Mutating an antibody Fv against a bacterial IscR-family DNA-binding transcriptional regulator

Target (residues carry no prefix): MEISTKFTVAVHVMTLLALNKDKELTSAYLAGSVNTNPVVIRRIMGQLKQADLILTKAGVAGAVLTRSPEDISLLAIYRAVIQQPTLFGMHQDTNLTCTVGATIQQALEGHLLAAQQAMEASLANVSLADIIASIHVLTNEKK

Starting Fv (heavy chain H: and light chain L:, each numbered sequentially): VH: QVQLVQSGAEVKKPGASVKVSCETSGYNFTQSFISWVRQAPGHGLEWMGWIFVEYGLTNYAQKLQGRVTMTTDTSTSTAYMELRSLRSDDTAVYYCARSSIERPLLDYWGQGTLVTVSS VL: DIQMTQSPSSVSASVGDRVTITCRASQGIGTKLAWFQHKPGKAPKLLIYAASRLESGVPSRFSGSGSGTDFTLTISSLQPEDFATYYCQQSLETPWTFGQGTRLEIK

A model of the two together, with the target as the first chain:
Amino acid sequence: MEISTKFTVAVHVMTLLALNKDKELTSAYLAGSVNTNPVVIRRIMGQLKQADLILTKAGVAGAVLTRSPEDISLLAIYRAVIQQPTLFGMHQDTNLTCTVGATIQQALEGHLLAAQQAMEASLANVSLADIIASIHVLTNEKK
Amino acid sequence: QVQLVQSGAEVKKPGASVKVSCETSGYNFTQSFISWVRQAPGHGLEWMGWIFVEYGLTNYAQKLQGRVTMTTDTSTSTAYMELRSLRSDDTAVYYCARSSIERPLLDYWGQGTLVTVSS
Amino acid sequence: DIQMTQSPSSVSASVGDRVTITCRASQGIGTKLAWFQHKPGKAPKLLIYAASRLESGVPSRFSGSGSGTDFTLTISSLQPEDFATYYCQQSLETPWTFGQGTRLEIK
């Protein structure tokens, strides 16, 4: 599993909360929009809460963002829900009696790390507000 | 509170190098980018590049590629910008500015460092 | 590279005046635009981000609007401390670029 769908589900949840800040959105409603299990939604919301990206209030269903969408990078969301962030799995226990098998892990590792770091830098420059703006444009193009 | 304090003014000859420091405080240095921006006399602001502090990953403006190096020392929460092979048109005030990984904005700036390149 | 063009290059105005500065991007940048105030001998100061969001601690007489390619900074009633040079900046893609600046002077 090179890229987790957990991140895009988290962005989808955050987007729904931003667009519906005056509504009490249940995990069932969110799961319906994302088309996934409510248990997955609750787990992701727990991670977002631990990262201080959303909060809940006693006696009120749903969640609200802790800050304006312009102040939330996609990297912040990514780090909230992706704990072991590698784009590529590395096959372990290669044949060490083969020159390639003995060296391939070390030869690839630096390049894969650089790719991960570049991806994270890219996400840091995109805000939740940018995603909301893109959705608005795309919705208007389909009318 | 968040503060960026830069090293003092420098006078250099063409062909020399300069290294400007930017000491930060009041925030989580590693969870940020540091950009360097300069302003030549009579000109506007020019972005030179950024460094992603946590990883040491850099992105330089193409016109400066090969002449600029941006580094950090996380033990002192300090960023550095080195510009080599100086020319007279490198005379400028050099600024460091930060953005957090959570907000892609240049929200806090250093006071600026005047670098004068003259023969 | 995305070019940012400001208009006017300079403006003379009196305290209490309403001033409008425009910024045009060479291609669409959505709302990834910031406005900075820059006084001689001082660091640039962030005023507006995301085209229209007021940065914390910035007086409400400053406002921003626009999306796509055309953006506006408005100062509704000039104060003595507002005489400075103003820059727009796009952050859609590197190299991040600034407008050439608009110098606001006392009439």
């Amino acid at each position: 599993m090179e890229i987790s769908t957990k991140f895009t589900v988290a962005v989808h949840v955050m987007t729904l909360l931003a667009l519906n800040k005056d509504k009490e959105l249940t995990s069932a409603y969110l799961a319906g929009s994302v088309n996934t299990n409510p248990v997955v939604i609750r787990r992701i919301m727990g991670q977002l809460k631990q990262a201080d990206l959303i909060l809940t209030k006693a006696g009120v269903a749903g969640a609200v963002l802790t800050r304006s969408p312009e102040d939330i990078s996609l990297l912040a969301i990514y780090r909230a829900v992706i704990q072991q962030p590698t784009l590529f799995g590395m096959h372990q226990d290669t044949n060490l009696t083969c020159t390639v098998g003995a060296t391939i892990q070390q030869a690839l590792e630096g390049h894969l790390l650089a790719a991960q770091q570049a991806m994270e830098a890219s996400l840091a420059n995109v805000s939740l507000a940018d995603i909301i703006a893109s959705i608005h444009v795309l919705t208007n193009e389909k009318k | 509170q968040v503060q960026l304090v830069q090293s003092g003014a420098e006078v250099k000859k063409p062909g020399a190098s300069v290294k400007v420091s930017c000491e930060t405080s009041g925030y989580n240095f590693t969870q940020s980018f540091i950009s360097w921006v300069r302003q030549a006399p009579g000109h506007g602001l020019e972005w030179m590049g950024w460094i992603f502090v946590e990883y040491g990953l850099t992105n330089y403006a193409q016109k400066l590629q090969g002449r600029v190096t941006m580094t950090t020392d996380t033990s002192t929460s300090t960023a550095y910008m080195e510009l080599r092979s100086l020319r007279s048109d490198d005379t400028a005030v050099y600024y460091c500015a930060r953005s957090s990984i959570e907000r892609p904005l240049l929200d806090y700036w250093g006071q600026g460092t005047l670098v004068t390149v003259s023969s | 590279d995305i070019q940012m063009t400001q208009s006017p290059s300079s403006v003379s105005a009196s305290v209490g005046d309403r001033v409008t500065i425009t910024c045009r991007a060479s291609q669409g940048i959505g709302t990834k635009l910031a406005w900075f105030q820059h006084k001689p001998g001082k660091a640039p100061k962030l005023l507006i981000y995301a085209a229209s969001r007021l940065e914390s601690g910035v007086p409400s007489r400053f406002s921003g609007s626009g999306s796509g390619t055309d953006f506006t900074l408005t100062i509704s009633s000039l104060q003595p401390e507002d005489f400075a040079t103003y820059y727009c900046q796009q952050s859609l893609e590197t190299p991040w670029t600034f407008g050439q600046g608009t110098r606001l002077e006392i009439k």

Every structure and outcome here reflects a computational prediction of the interface, not a laboratory measurement.

1. What does H:F52W/H:E102Y do in CDR-H2 and CDR-H3? It is predicted to impair binding. The larger H:W52 still meets E120 and A121 and also reaches L75. H:Y102 keeps the backbone hydrogen bond with S73 but trades a salt bridge to R67 for packing against A76. Elsewhere, H:F33 loses contact with A121, H:I101 with R79 and H:P104 with N125. These losses may outweigh the gains, though neither mutation can be blamed alone. The starting design remains the baseline.

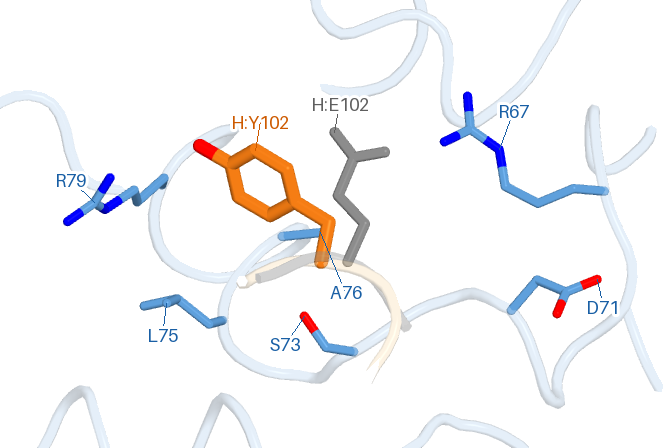
H:E102Y near R67, S73 and A76, with the old side chain gray, the new one orange and target residues blue. Here and below, any dashes link polar atoms that lie close in one sampled model; only those that persist from model to model count as bonds in the text.

2. How does H:L57F/L:K32Y/L:L92R compare with the baseline? It is far inferior by the score, and has no reliable modelled pose. In the baseline, H:L57 rests against Q117, L:L92 grazes N125, and L:K32 bonds to both D130 and the N125 backbone. Tyrosine cannot reproduce lysine's charge pairing with D130, which is one plausible cost.

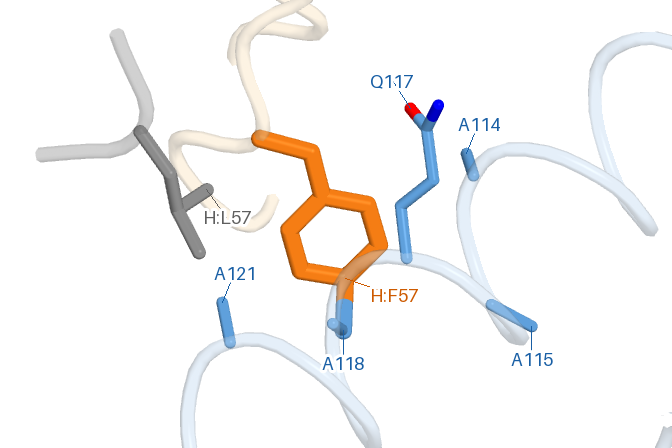
H:L57F beside target Q117, A118 and A121.

3. What follows from the smaller residues of H:E54D/H:P104G/L:S91G? This candidate is expected to be a much weaker binder, and its placement is uncertain. Aspartate keeps the charge of H:E54 but may fall short of its salt-bridge partner, R79. H:P104 and the L:S91 backbone both contact N125, and glycines could loosen these two CDR3 loops.

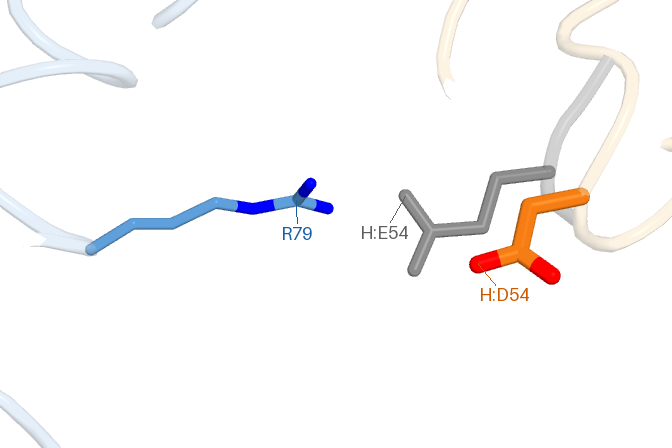
H:E54D and target R79, with the candidate overlaid on the baseline pose.

4. Does H:I101H/L:Y49E help or hurt? It is computed to be highly unfavorable, leaving no dependable pose to inspect. Histidine puts a polar ring where H:I101 lies against L75 and R79. Framework residue L:Y49 covers E70 and D71 and hydrogen-bonds to D71, so a glutamate there would probably be repelled.

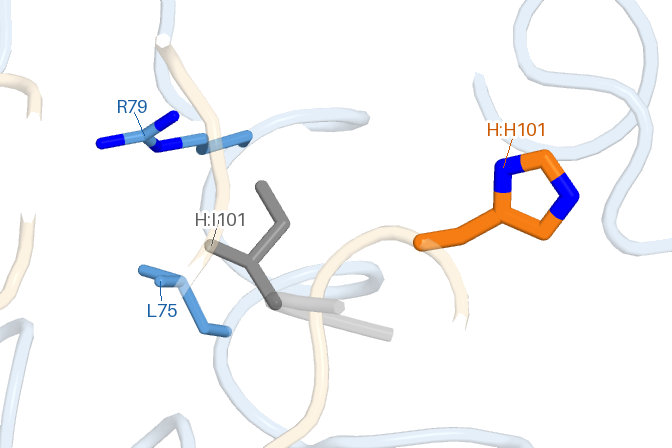
H:I101H near target L75 and R79, overlaid on the baseline pose.

5. What happens when H:F52L/H:L105F removes one aromatic ring and adds another? Predicted binding is severely impaired, and the new contacts cannot be assigned. Leucine may cover the helix at E120 and A121 less well than H:F52. H:L105 only brushes D71, a charged neighbor with little to offer phenylalanine.

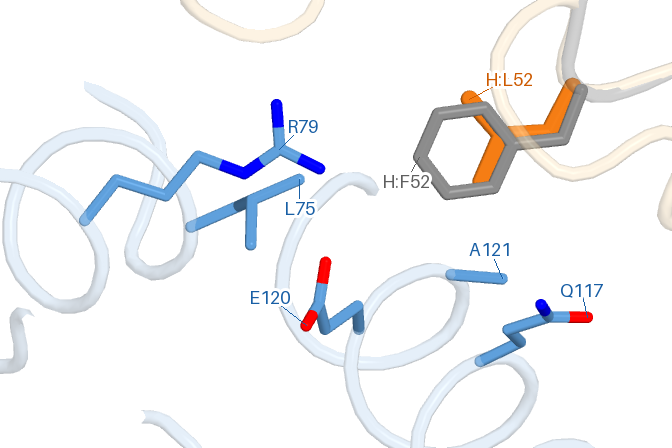
H:F52L near target E120 and A121, superimposed on the baseline pose.

6. How does H:Y55L/H:I101V/L:K32Y fare? It is far inferior by the score. With no trustworthy pose, the baseline supplies the clues. Leucine cannot make the hydrogen bonds from H:Y55 to R79 and E120, valine offers less surface to L75 and R79, and L:K32Y again removes the charge facing D130.

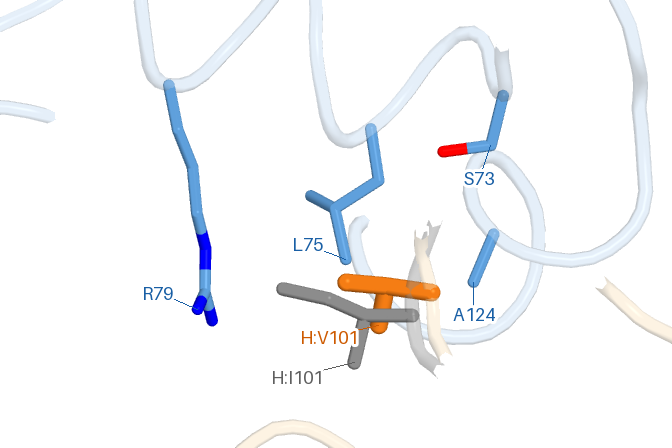
H:I101V among target S73, L75 and R79, laid onto the baseline pose.

7. What is the effect of H:L57V/L:S91P, in CDR-H2 and CDR-L3? Much weaker binding is expected, with no settled orientation on the target. Valine is shorter than the leucine that meets Q117. Proline restricts the backbone and could disturb the hydrogen bond from the L:S91 main chain to N125.

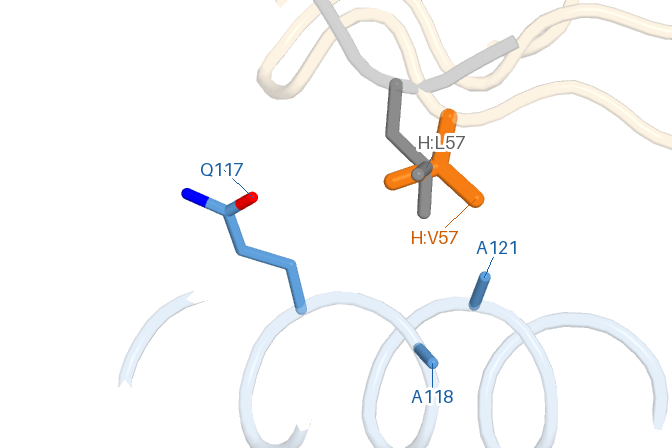
H:L57V beside target Q117, A118 and A121.

8. Where does H:R103T/L:S91N stand against the baseline? It is computed to be strongly unfavorable, and its pose is unresolved. Threonine lacks the reach and charge with which H:R103 pairs with D71, while asparagine might crowd the region around N125. Their separate effects are unknown.

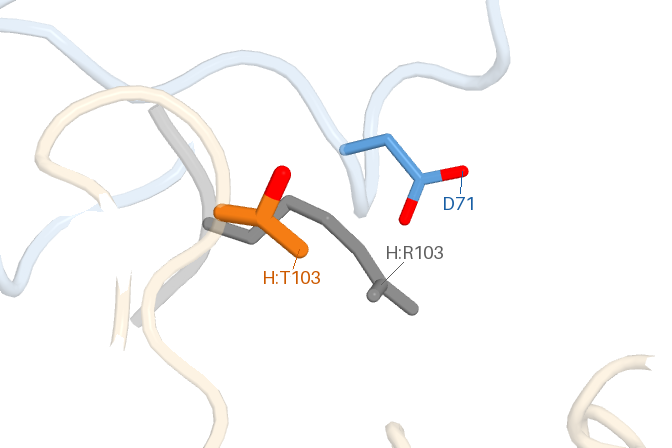
H:R103T next to target D71.

9. What does L:T31L/L:R53T bring to CDR-L1 and CDR-L2? It is predicted to improve binding and becomes the baseline. L:T31 has no consistent partner, whereas leucine reaches A133 on a target helix. L:T53 gives up arginine's hydrogen bond to S68 and salt bridge to E70, but stays against E70 and hydrogen-bonds to it. The added nonpolar contact, the compact polar one or both may account for the gain.

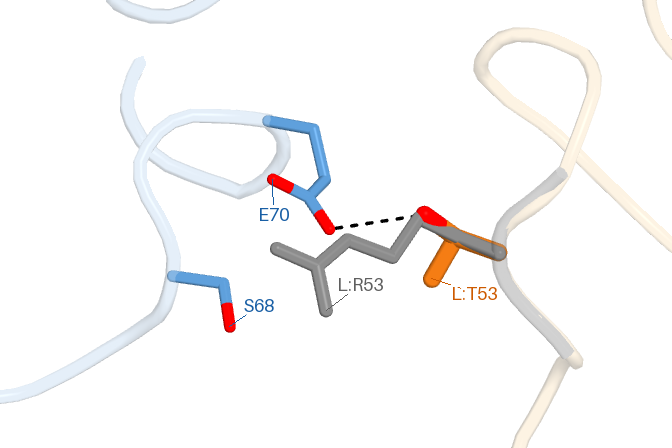
L:R53T with target S68 and E70.

10. How does this baseline respond to H:W50L/L:T53I? The candidate is expected to bind far more weakly and cannot be placed reliably. Leucine replaces the broad ring that lies over A121. Isoleucine keeps threonine's branched shape but lacks the hydroxyl that bonds to E70. Either loss could matter.

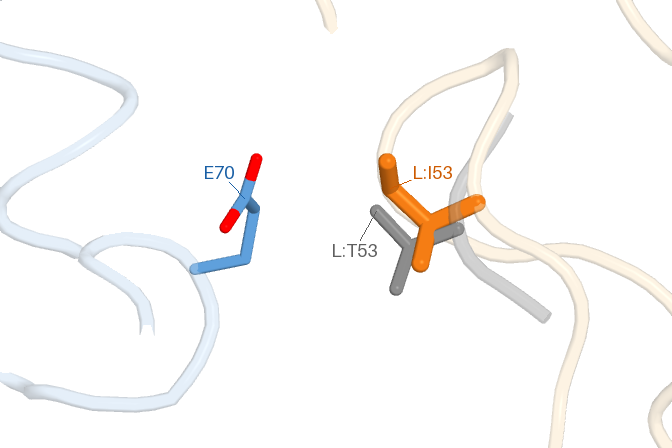
L:T53I next to target E70.

11. What comes of H:F52L/H:E102K/L:T53V? It is far inferior by the score, with an uncertain pose. Lysine reverses the charge facing R67, probably turning attraction into repulsion. The candidate also gives up the ring over E120 and A121 and the hydroxyl directed at E70.

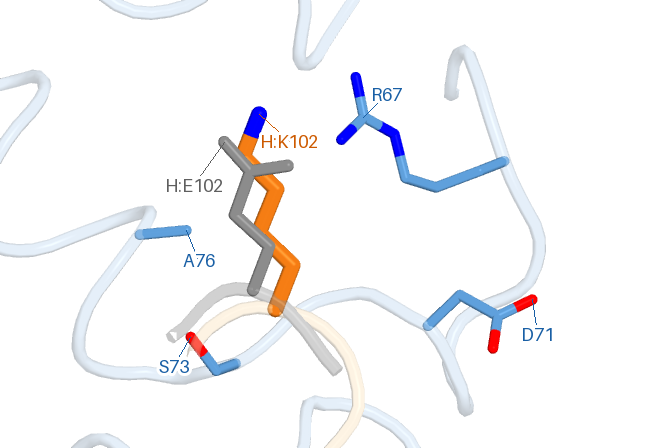
H:E102K near target R67, D71, S73 and A76.

12. Is H:F33I/H:L57N/H:E102N a gain or a loss? It is predicted to impair binding greatly. H:I33 only skims A124, where phenylalanine covers A121 and A124, and H:N57 replaces packing against Q117 with glancing contacts. H:N102 keeps the S73 backbone bond but loses the R67 salt bridge. Meanwhile H:F52 exchanges contact with E120 for L75, and H:I101 loses R79. Thinner coverage of the target helix is a likely contributor.

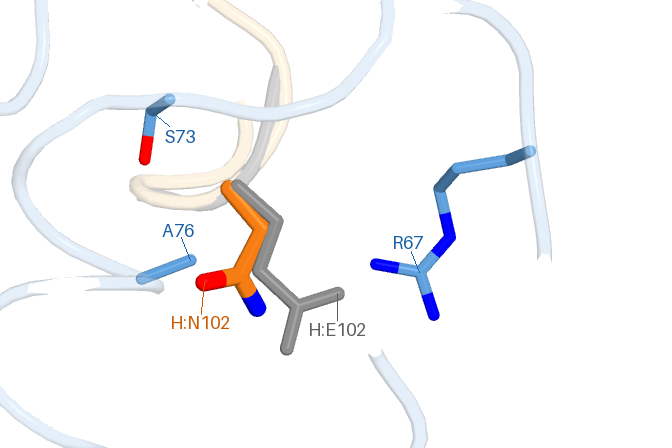
H:E102N near target R67, S73 and A76.

13. What results from H:I101T/L:K32R/L:S91D? The combination is computed to be very unfavorable and yields no credible pose. Threonine makes the partner of L75 smaller and more polar. Arginine keeps the charge for D130 but may fit less well against N125, and aspartate adds a charge where the L:S91 backbone meets N125.

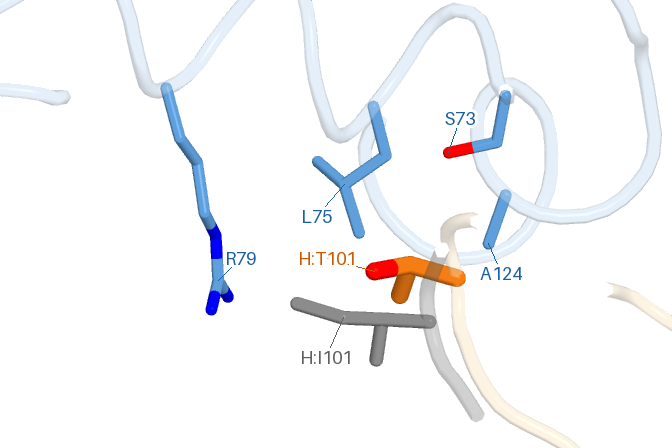
H:I101T among target S73, L75 and R79, overlaid on the baseline pose.

14. How does H:F33G/H:Y55Q perform in CDR-H1 and CDR-H2? It is expected to be a far weaker binder, with its position undetermined. Glycine leaves no side chain to cover A121 and A124. Glutamine can form hydrogen bonds, but probably cannot replace the flat tyrosine ring against Q117 and E120.

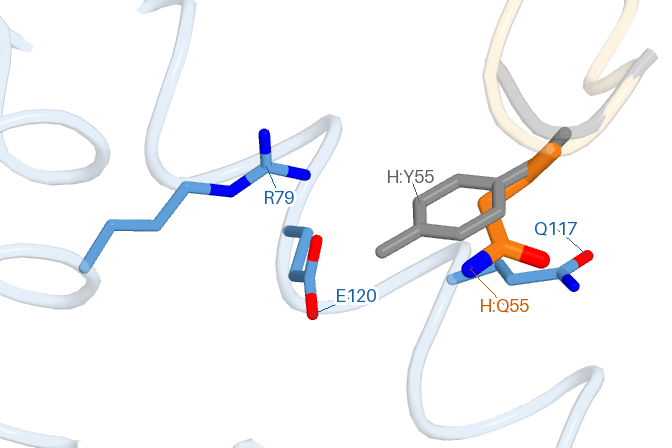
H:Y55Q near target R79, Q117 and E120, superimposed on the baseline pose.

15. What happens with H:S99Q/H:E102Y/H:L105K, all in CDR-H3? This candidate is superior by the score and is carried forward. Two positions without stable contacts acquire them: H:Q99 hydrogen-bonds to N125, and H:K105 forms a salt bridge with D71. H:Y102 again keeps the S73 bond and exchanges R67 for A76. Against this, H:I101 loses R79, while H:R103 loses its D71 salt bridge and sits near the like-charged R67. Since H:E102Y also appears in the unfavorable first candidate, the accompanying mutations probably make the difference, though none is tested alone.

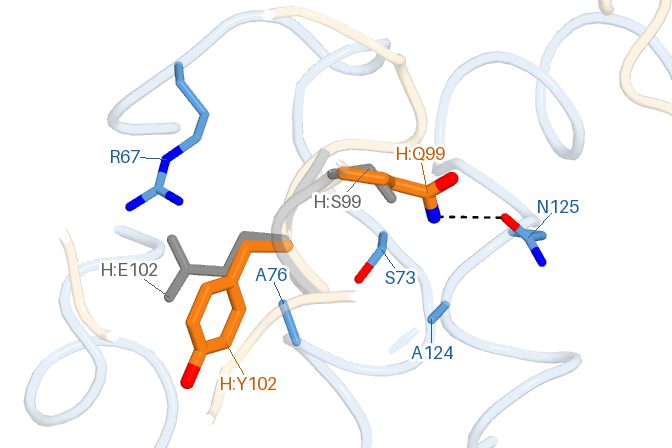
H:E102Y and H:S99Q with target R67, S73, A76, A124 and N125.

The best design combines H:S99Q/H:E102Y/H:L105K with L:T31L/L:R53T and is predicted to be a far stronger binder than the start, with a confidently modelled interface.

Its sequence: VH: QVQLVQSGAEVKKPGASVKVSCETSGYNFTQSFISWVRQAPGHGLEWMGWIFVEYGLTNYAQKLQGRVTMTTDTSTSTAYMELRSLRSDDTAVYYCARQSIYRPKLDYWGQGTLVTVSS VL: DIQMTQSPSSVSASVGDRVTITCRASQGIGLKLAWFQHKPGKAPKLLIYAASTLESGVPSRFSGSGSGTDFTLTISSLQPEDFATYYCQQSLETPWTFGQGTRLEIK

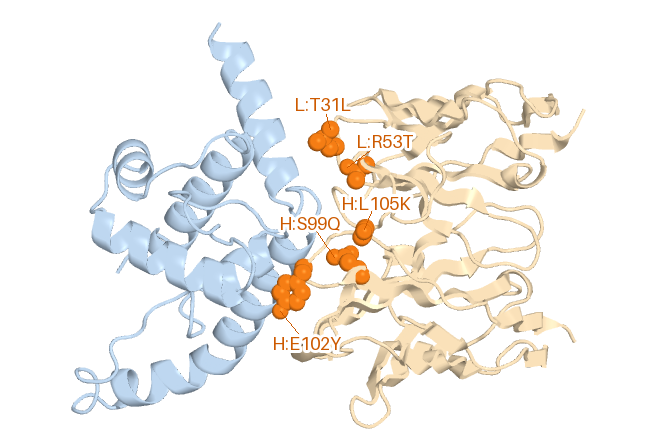
The final complex, with the target pale blue, the binder pale orange and side chains that differ from the start as orange spheres.

The predictions favor broad coverage of the target helix from Q117 to A124, supplied by aromatic H:F33, H:W50, H:F52 and H:Y55, together with H:L57. In CDR-H3, they favor nonpolar H:I101 against L75 and backbone bonds to S73, with room for tyrosine against A76 in a suitable loop. Around N125, the preferred design has H:P104 and L:W96 for packing and H:Q99 for hydrogen bonding, while L:L31 extends the nonpolar contact to A133.

The charged patches are best met, in these models, by complementary partners: H:E54 for R79, L:K32 for D130, H:K105 for D71, and the hydroxyls of L:Y49 and L:T53 for D71 and E70. The predictions disfavor combinations that strip the aromatic rings, shrink H:I101 or make it polar, replace L:K32 or L:S91, remove the L:T53 hydroxyl, or put an acid beside E70 and D71. Because every candidate carries several mutations, these preferences at single positions remain inferences.